# Tuning a minibinder against a clostridial sigma factor

The target is a sigma-70 family RNA polymerase sigma factor from Clostridia.

Target sequence: MEDKQIVELYWARSEQAIHETAAKYGRYCRAIAWNILFDEEDAKECVNDTWLRAWTNIPPQRPDLLAPFLARITRNLALDRYRREHAVKRGGGQVELVLEDLEGCLSSPERIEEQLDEAGLVDSLNRFLGGLSTRDRCVFLRRYWYISRISEVAADYGMSESKVKSILFRTRKKLRRHLLADGIKL

Starting binder sequence: MSNRERREMRERLEPLAQEAARRAVASDDGEVLDREEHEELIARIARQASTPEARRLFFTLYPLKLAQL

Here is the predicted structure of the unmutated complex.
């Protein structure tokens, strides 16, 4: 069923809209939620909440494309649950300081989808970094965010340069898979 | 900042983020980067991403370029 036909089912207040949405986008939304929550049962609950949120927001919204619309809802719901279940201390981690700076990007009314895609990218990066071990996250940020030399990173964290390179290679591959699973174009 | 200005900034910063990512990955793979070249790249980033908006955009683009490699 085409996205526009599904949207008209929502506007007609037909519960078939939920069934068509889940059939077409269930795997997509579940992948997004799982990449944030790292728990299959929590991801399933988040996806169910996505369907209810779509039901509440359509109408009055009339999205042309359901994939980015649902992805935004799923990401926001999963991120809200993640925050409630994990204590995040301000100033206690490099991740929060850097990502706070990134979250300062505001959307323009004229380019909402483009702005949402950029905000979606920032949210996806935050969740990716949050899913790394403290060691891997620190190595990744020092190398790529703070543009430190591999020798400096190795010395600071008491590991060989070979170990640092191995962590960076594996973590770049994880980043690629994470962004693709979140629906970010590469 | 207008959407046109942001798009123009993205077009300017995207090649720089691509170059920075390529150099970082090459160095990770065992290529030796000259210290002067590394410092010049950092100086170019500082010059071209000098406003808070440009810095935010650069550091959004940079991880994306890393993921592409």
């Amino acid at each position: 069923m085409e996205d526009k036909q599904i949207v008209e089912l929502y506007w007609a207040r037909s519960e078939q809209a939920i069934h068509e949405t889940a059939a077409k986008y269930g795997r997509y939304c579940r992948a997004i939620a799982w990449n944030i929550l790292f728990d299959e049962e929590d991801a399933k609950e988040c996806v169910n909440d996505t369907w209810l949120r779509a039901w509440t927001n359509i109408p009055p919204q009339r999205p042309d494309l359901l994939a980015p619309f649902l992805a935004r809802i799923t990401r926001n719901l999963a991120l809200d649950r993640y925050r409630r279940e994990h204590a995040v201390k301000r100033g206690g981690g490099q991740v929060e300081l850097v990502l706070e700076d990134l979250e300062g990007c505001l959307s323009s009314p004229e380019r909402i989808e483009e702005q949402l895609d950029e905000a979606g990218l920032v949210d996806s990066l935050n969740r990716f970094l949050g899913g790394l071990s403290t060691r891997d996250r620190c190595v990744f940020l020092r190398r790529y965010w703070y543009i430190s030399r591999i020798s400096e990173v190795a010395a600071d964290y008491g590991m060989s340069e070979s170990k640092v390179k191995s962590i960076l290679f594996r973590t770049r591959k994880k980043l690629r898979r994470h962004l693709l699973a979140d629906g970010i174009k590469l | 900042m207008s959407n046109r200005e942001r798009r123009e900034m993205r077009e300017r910063l995207e090649p720089l983020a691509q170059e920075a990512a390529r150099r970082a990955v090459a160095s990770d793979d065992g290529e030796v980067l000259d210290r002067e070249e590394h410092e010049e790249l950092i100086a170019r980033i500082a010059r071209q991403a000098s406003t808070p908006e440009a810095r935010r955009l650069f550091f959004t683009l940079y991880p994306l370029k890393l993921a592409q490699l």

All structures and binding effects here are model predictions, so experiments might show something different.

## The binder's loop and the helices around it

Problem: What does glutamate in place of the binder's Leu33 do to predicted affinity for the target?

Solution: It raises it greatly. Leu33, in a loop, has no lasting contact with the target. Glutamate forms a salt bridge with target Arg143, lies against target Arg149 and hydrogen bonds to the backbone of target Ile150, so an acid appears well suited to this positively charged patch. The binder shifts, and its Phe59 reaches target Ile147. This candidate becomes the parent sequence, the best so far and the basis for further changes.

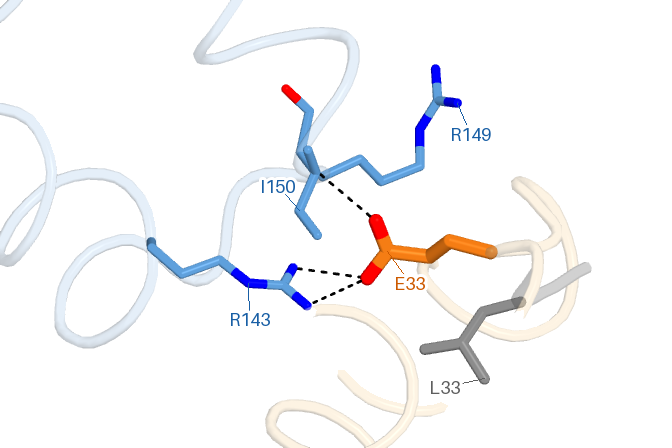
Glutamate in place of binder Leu33, with the old binder overlaid on the new pose, the old side chain gray, the new one orange, and target Arg143, Arg149 and Ile150 blue. Throughout, dashed lines are the polar contacts of just the one model drawn; only those that persist from model to model count as bonds in the text.

Problem: What is the verdict on tyrosine in place of the binder's Glu33, with glutamine in place of its His38?

Solution: Strongly detrimental to predicted binding. Tyrosine keeps none of the glutamate's contacts. In helix 2, His38 hydrogen bonds to the backbone of target Ile147 and rests along target residues 147 to 149, whereas glutamine only grazes Ile147. The binder shifts, and either loss could be responsible.

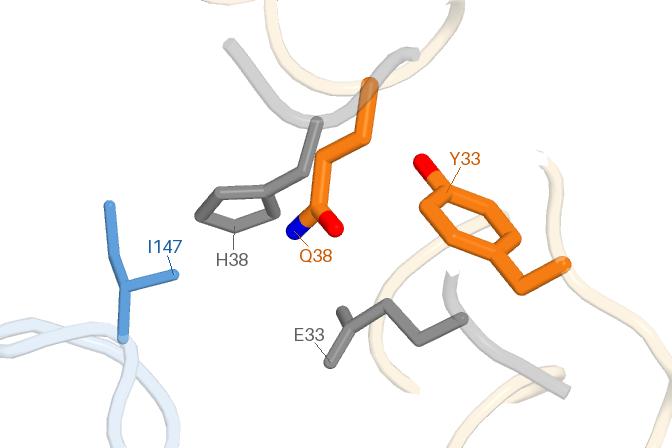
Tyrosine in place of binder Glu33 and glutamine in place of binder His38, with target Ile147 drawn and the old binder overlaid on the new pose.

Problem: Does a candidate with leucine in place of binder Ala24 and isoleucine in place of binder Thr60 show enhanced affinity over the parent sequence?

Solution: No, predicted affinity is comparable. Leu24, in helix 1, keeps a backbone hydrogen bond to target Arg143 and adds packing against target Arg143, Tyr144 and Ile147. Ile60, in helix 3, touches target Glu118 as well as Leu121. However, the binder moves and its Phe59 leaves target Ile147, which may offset the gains. The pair is not kept.

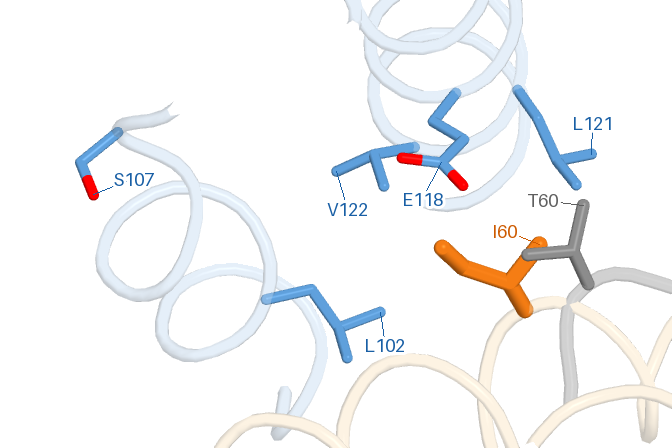
Isoleucine in place of binder Thr60, shown with target Glu118, Leu121 and Val122.

Problem: Is the binder worse than the parent sequence with lysine in place of its Glu33 and isoleucine in place of its Arg56?

Solution: Yes, it is predicted to bind far worse. No reliable bound arrangement emerges, so the new contacts are unknown. Lysine would bring a positive charge toward target Arg143 and Arg149, making repulsion plausible. Replacing Arg56, which rests against target Leu106 from helix 3, may also contribute.

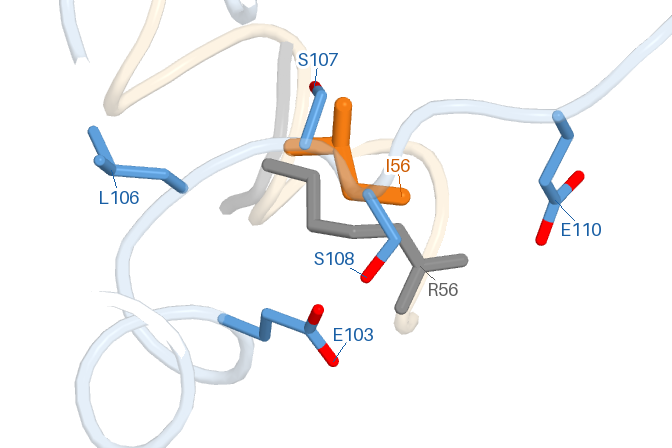
Isoleucine in place of binder Arg56, overlaid on the earlier pose near target Glu103, Leu106 and Glu110.

## Around target Arg143, Tyr144 and Trp145

Problem: What does leucine in place of the binder's Phe59 do to predicted affinity?

Solution: It reduces it. From helix 3, the phenylalanine ring spans target Trp145 and Ile147, while leucine reaches only Trp145. In this parent sequence, the smaller side chain seems to leave useful hydrophobic surface uncovered.

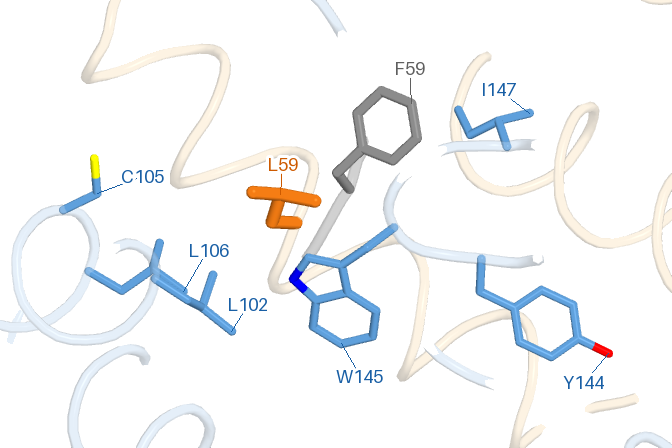
Leucine in place of binder Phe59, shown with target Tyr144, Trp145 and Ile147.

Problem: What is the verdict on isoleucine in place of the binder's Ser27?

Solution: Neutral, as modelled. Both side chains at this helix 1 position merely brush target Arg143 and Lys165. Elsewhere, binder Glu33 loses its salt bridge to target Arg143 while binder Glu39 gains one to target Arg149, among other rearrangements that may balance out. Serine stays.

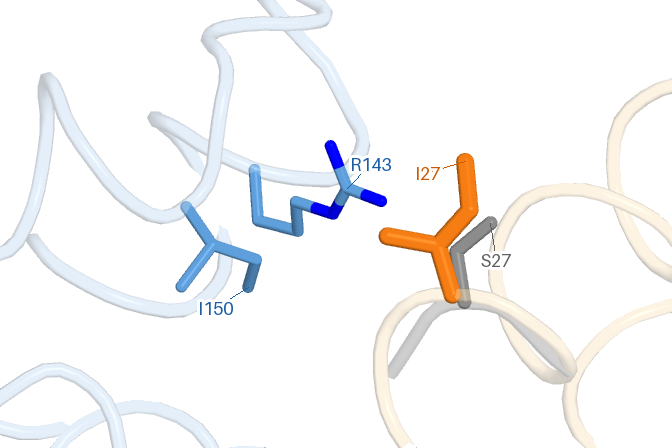
Isoleucine in place of binder Ser27, shown with target Arg143 and Ile150.

Problem: Does tryptophan in place of the binder's Asp28 enhance affinity over the parent sequence?

Solution: No, computed affinity is diminished. From helix 1, aspartate forms salt bridges with target Arg143 and Arg172, hydrogen bonds to target Tyr144 and touches target Leu168. The bulky, uncharged tryptophan only leans on target Lys165. The binder shifts, and its Asp29 also parts from target Arg172. Losing this charged network is the likely cost.

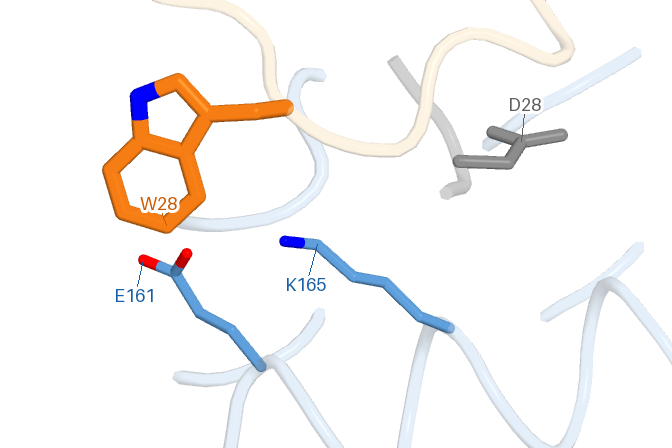
Tryptophan in place of binder Asp28, with target Glu161 and Lys165 drawn and the old binder overlaid on the new pose.

Problem: Is the binder worse than the parent sequence with asparagine in place of its Tyr62?

Solution: Yes, it is expected to bind far worse. Tyr62, in helix 3, lies against target Tyr144, and with asparagine the binder cannot be placed on the target with any certainty. A short polar side chain is probably a poor partner for that aromatic ring.

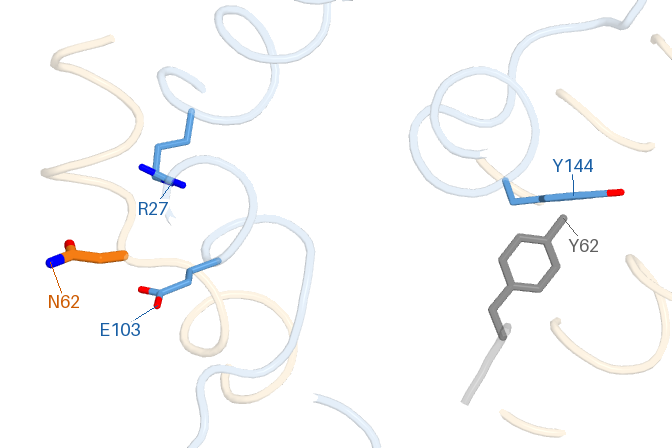
Asparagine in place of binder Tyr62, overlaid on the earlier pose with target Arg27, Glu103 and Tyr144.

Problem: What does tryptophan in place of the binder's Tyr62 do to predicted affinity?

Solution: It lowers it. Tryptophan meets target Tyr144 just as tyrosine does, so the contacts do not explain the drop. The larger ring may simply fit less comfortably.

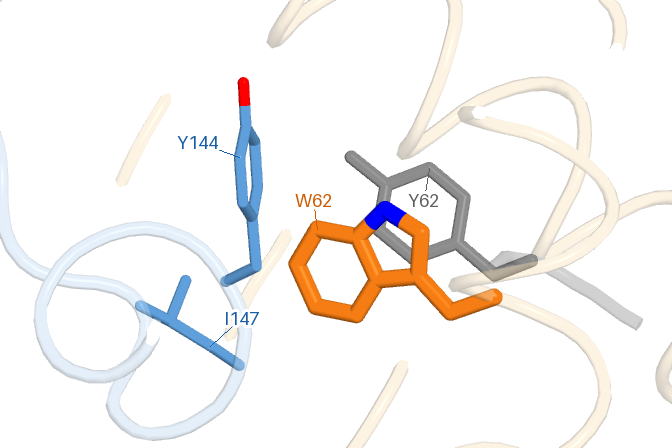
Tryptophan in place of binder Tyr62, shown with target Tyr144 and Ile147.

Problem: What is the verdict on tryptophan in place of the binder's Glu33, with methionine in place of its Arg47?

Solution: Strongly detrimental in the prediction. Tryptophan still touches target Arg149, but gives up the salt bridge to target Arg143 and the hydrogen bond to target Ile150, and the binder moves. Position 47, in helix 2, has no persistent target contact before or after. That points toward the lost glutamate, though the changes are not tested separately.

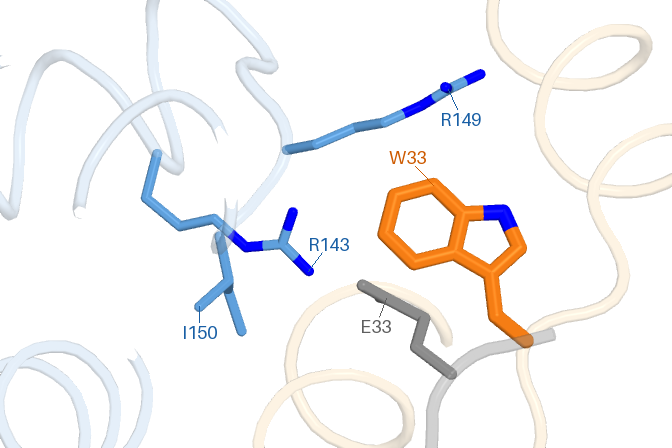
Tryptophan in place of binder Glu33, shown with target Arg143, Arg149 and Ile150.

Problem: Does a candidate with alanine in place of binder Ser27 and leucine in place of binder Tyr62 show enhanced affinity over the parent sequence?

Solution: Yes, predicted affinity is enhanced. Alanine, like serine, only skims target Arg143, Ile150 and Lys165, and leucine keeps the contact with target Tyr144, so the contacts offer no clear reason. Alanine may steady helix 1, or leucine may fit more neatly, but neither can take sole credit. Both changes enter the parent sequence.

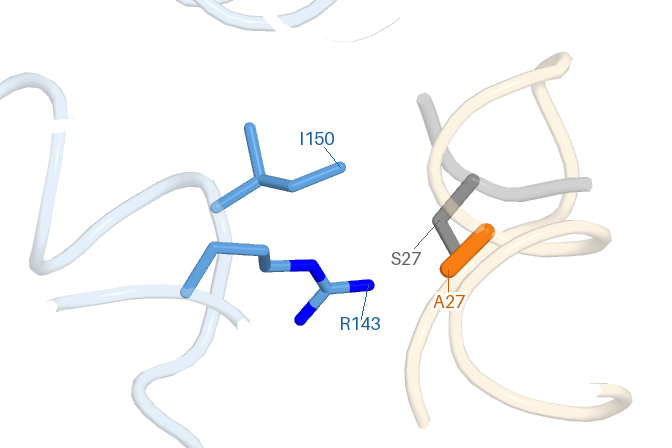
Alanine in place of binder Ser27, shown with target Arg143 and Ile150.

## Along the binder's second and third helices

Problem: Is the binder worse than the new parent sequence with isoleucine in place of its Thr60?

Solution: No, it is predicted to bind about the same. Threonine already sits against target Leu121, and isoleucine extends that contact to target Glu118 and Val122. The added hydrophobic surface brings no evident benefit, and threonine stays.

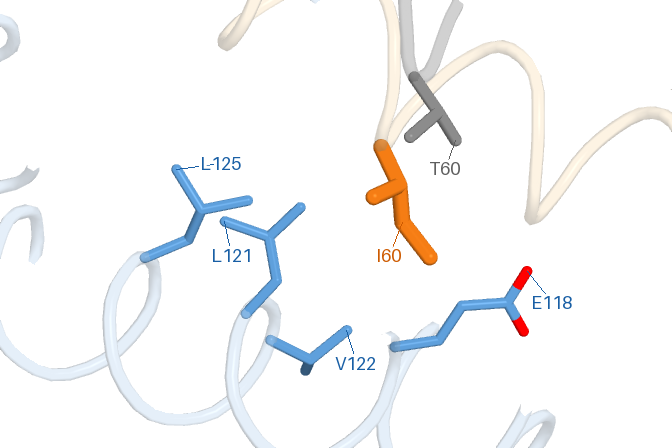
Isoleucine in place of binder Thr60, shown with target Glu118, Leu121, Val122 and Leu125.

Problem: What does valine in place of the binder's Glu39 do to computed affinity?

Solution: It reduces it. Neither residue holds a steady contact with the target, so direct contacts do not account for this. Valine may be less comfortable in helix 2, or the lost negative charge may matter near a positive target surface.

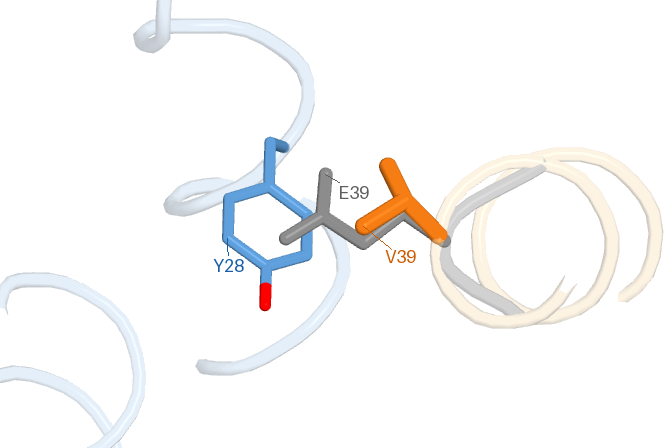
Valine in place of binder Glu39, with target Tyr28 drawn and the old binder overlaid on the new pose.

Problem: What is the verdict on histidine in place of the binder's Leu57?

Solution: Neutral for predicted binding. Leucine, in helix 3, hardly reaches target Glu118, while histidine hydrogen bonds to it. Binder Arg6 loses its salt bridge to that same glutamate, so one polar contact may just replace another. The change is not kept.

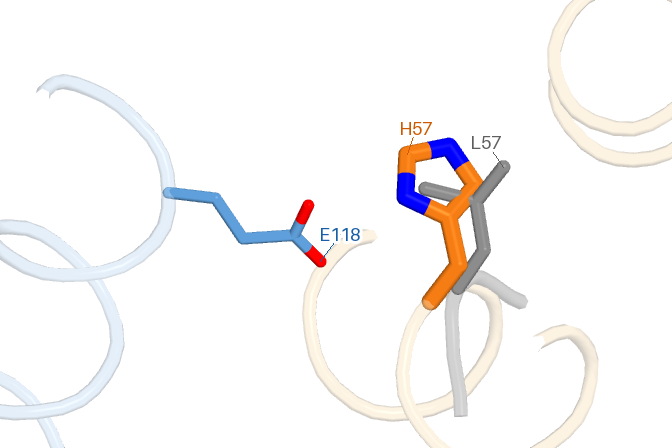
Histidine in place of binder Leu57, shown with target Glu118.

Problem: Does glutamate in place of the binder's Leu57 enhance affinity over the parent sequence?

Solution: No, modelled affinity is comparable. A glancing contact gives way to a negative charge near target Glu118, with no apparent penalty. Together with the histidine result, this suggests a tolerant position at the edge of the interface. Leucine stays.

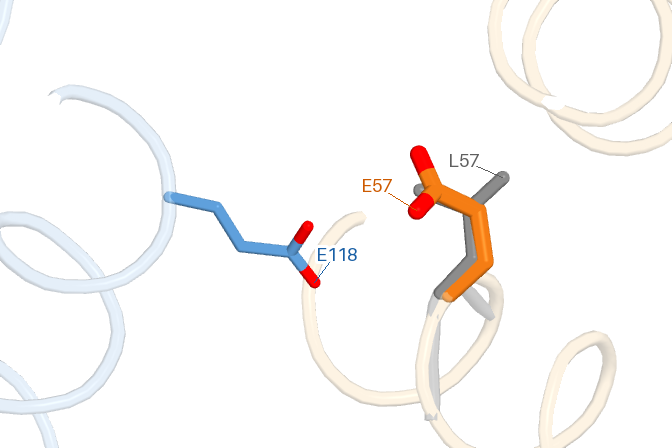
Glutamate in place of binder Leu57, with target Glu118 drawn and the old binder overlaid on the new pose.

## Around target Ile147

Problem: Is the binder worse than the parent sequence with leucine in place of its Ala24 as the only change?

Solution: No, it is predicted to bind far better. Alanine offers a backbone hydrogen bond to target Arg143 and touches target Tyr144. Leucine keeps both and also nestles against target Arg143 and Ile147, probably burying more nonpolar surface, while binder Leu66 gains contact with target Arg172. Leu24 makes the same contacts in the earlier, neutral pairing with Ile60, on a parent with Ser27 and Tyr62, so its benefit seems to depend on the surrounding sequence. This candidate becomes the parent sequence.

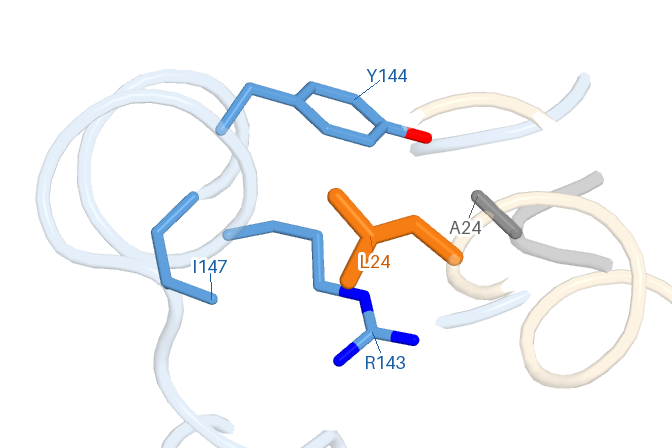
Leucine in place of binder Ala24, shown with target Arg143, Tyr144 and Ile147.

Problem: What does leucine in place of the binder's Phe59 do to predicted affinity in this parent sequence?

Solution: It leaves it about the same. Leucine again keeps target Trp145 and loses target Ile147, this time without a clear cost. Binder Leu24 now also covers target Ile147, which may make the ring less necessary. Phenylalanine is retained.

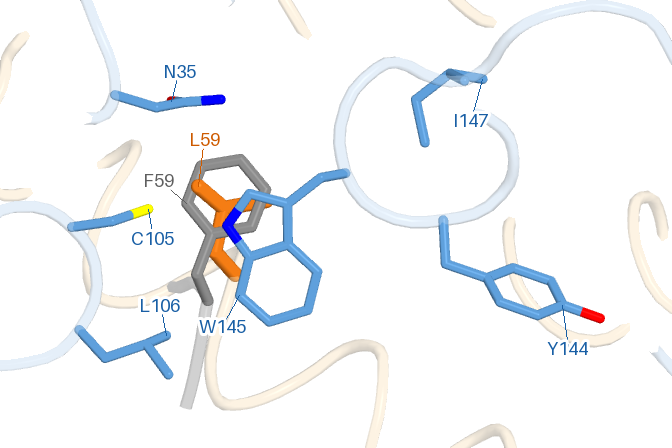
Leucine in place of binder Phe59, shown with target Cys105, Leu106, Trp145 and Ile147.

## The whole interface

The best design overall carries leucine in place of Ala24, alanine in place of Ser27, glutamate in place of Leu33 and leucine in place of Tyr62. It is predicted to bind far better than the starting binder, with a confidently modelled interface.

Final binder sequence: MSNRERREMRERLEPLAQEAARRLVAADDGEVEDREEHEELIARIARQASTPEARRLFFTLLPLKLAQL

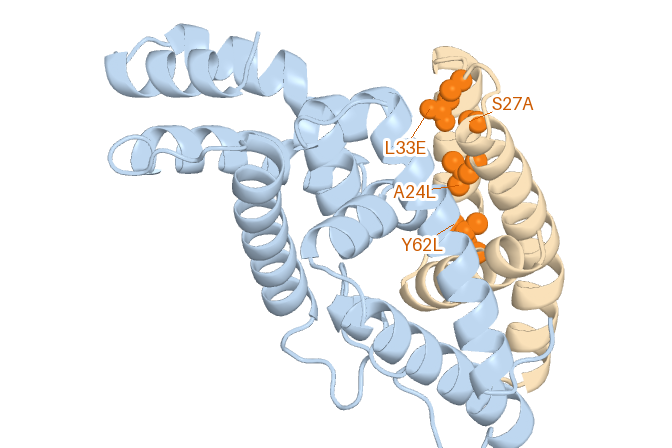
The final complex, with the target pale blue, the binder pale orange and the side chains that differ from the start as orange spheres.

The predictions favor acidic side chains facing the target's arginines. Binder Glu33 pairs with target Arg143, binder Asp28 with target Arg143 and Arg172, and binder Asp29 with target Arg172. Nearby, binder His38 hydrogen bonds to the backbone of target Ile147.

They also favor hydrophobic cover over target Tyr144, Trp145 and Ile147, supplied by leucines at binder positions 24 and 62 and phenylalanine at 59, where leucine is tolerated in the final sequence. Binder helix 3 extends the interface, with its Thr60, Pro63, Leu64 and Ala67 lying across target Leu121, Leu125, Leu175 and Leu186. Isoleucine at binder position 27 or 60, or histidine or glutamate at 57, brings no predicted gain.

The predictions argue against an aromatic or positive residue at binder position 33, though those candidates all carry a second change. They also advise avoiding tryptophan at 28, asparagine or tryptophan at 62, and valine at 39.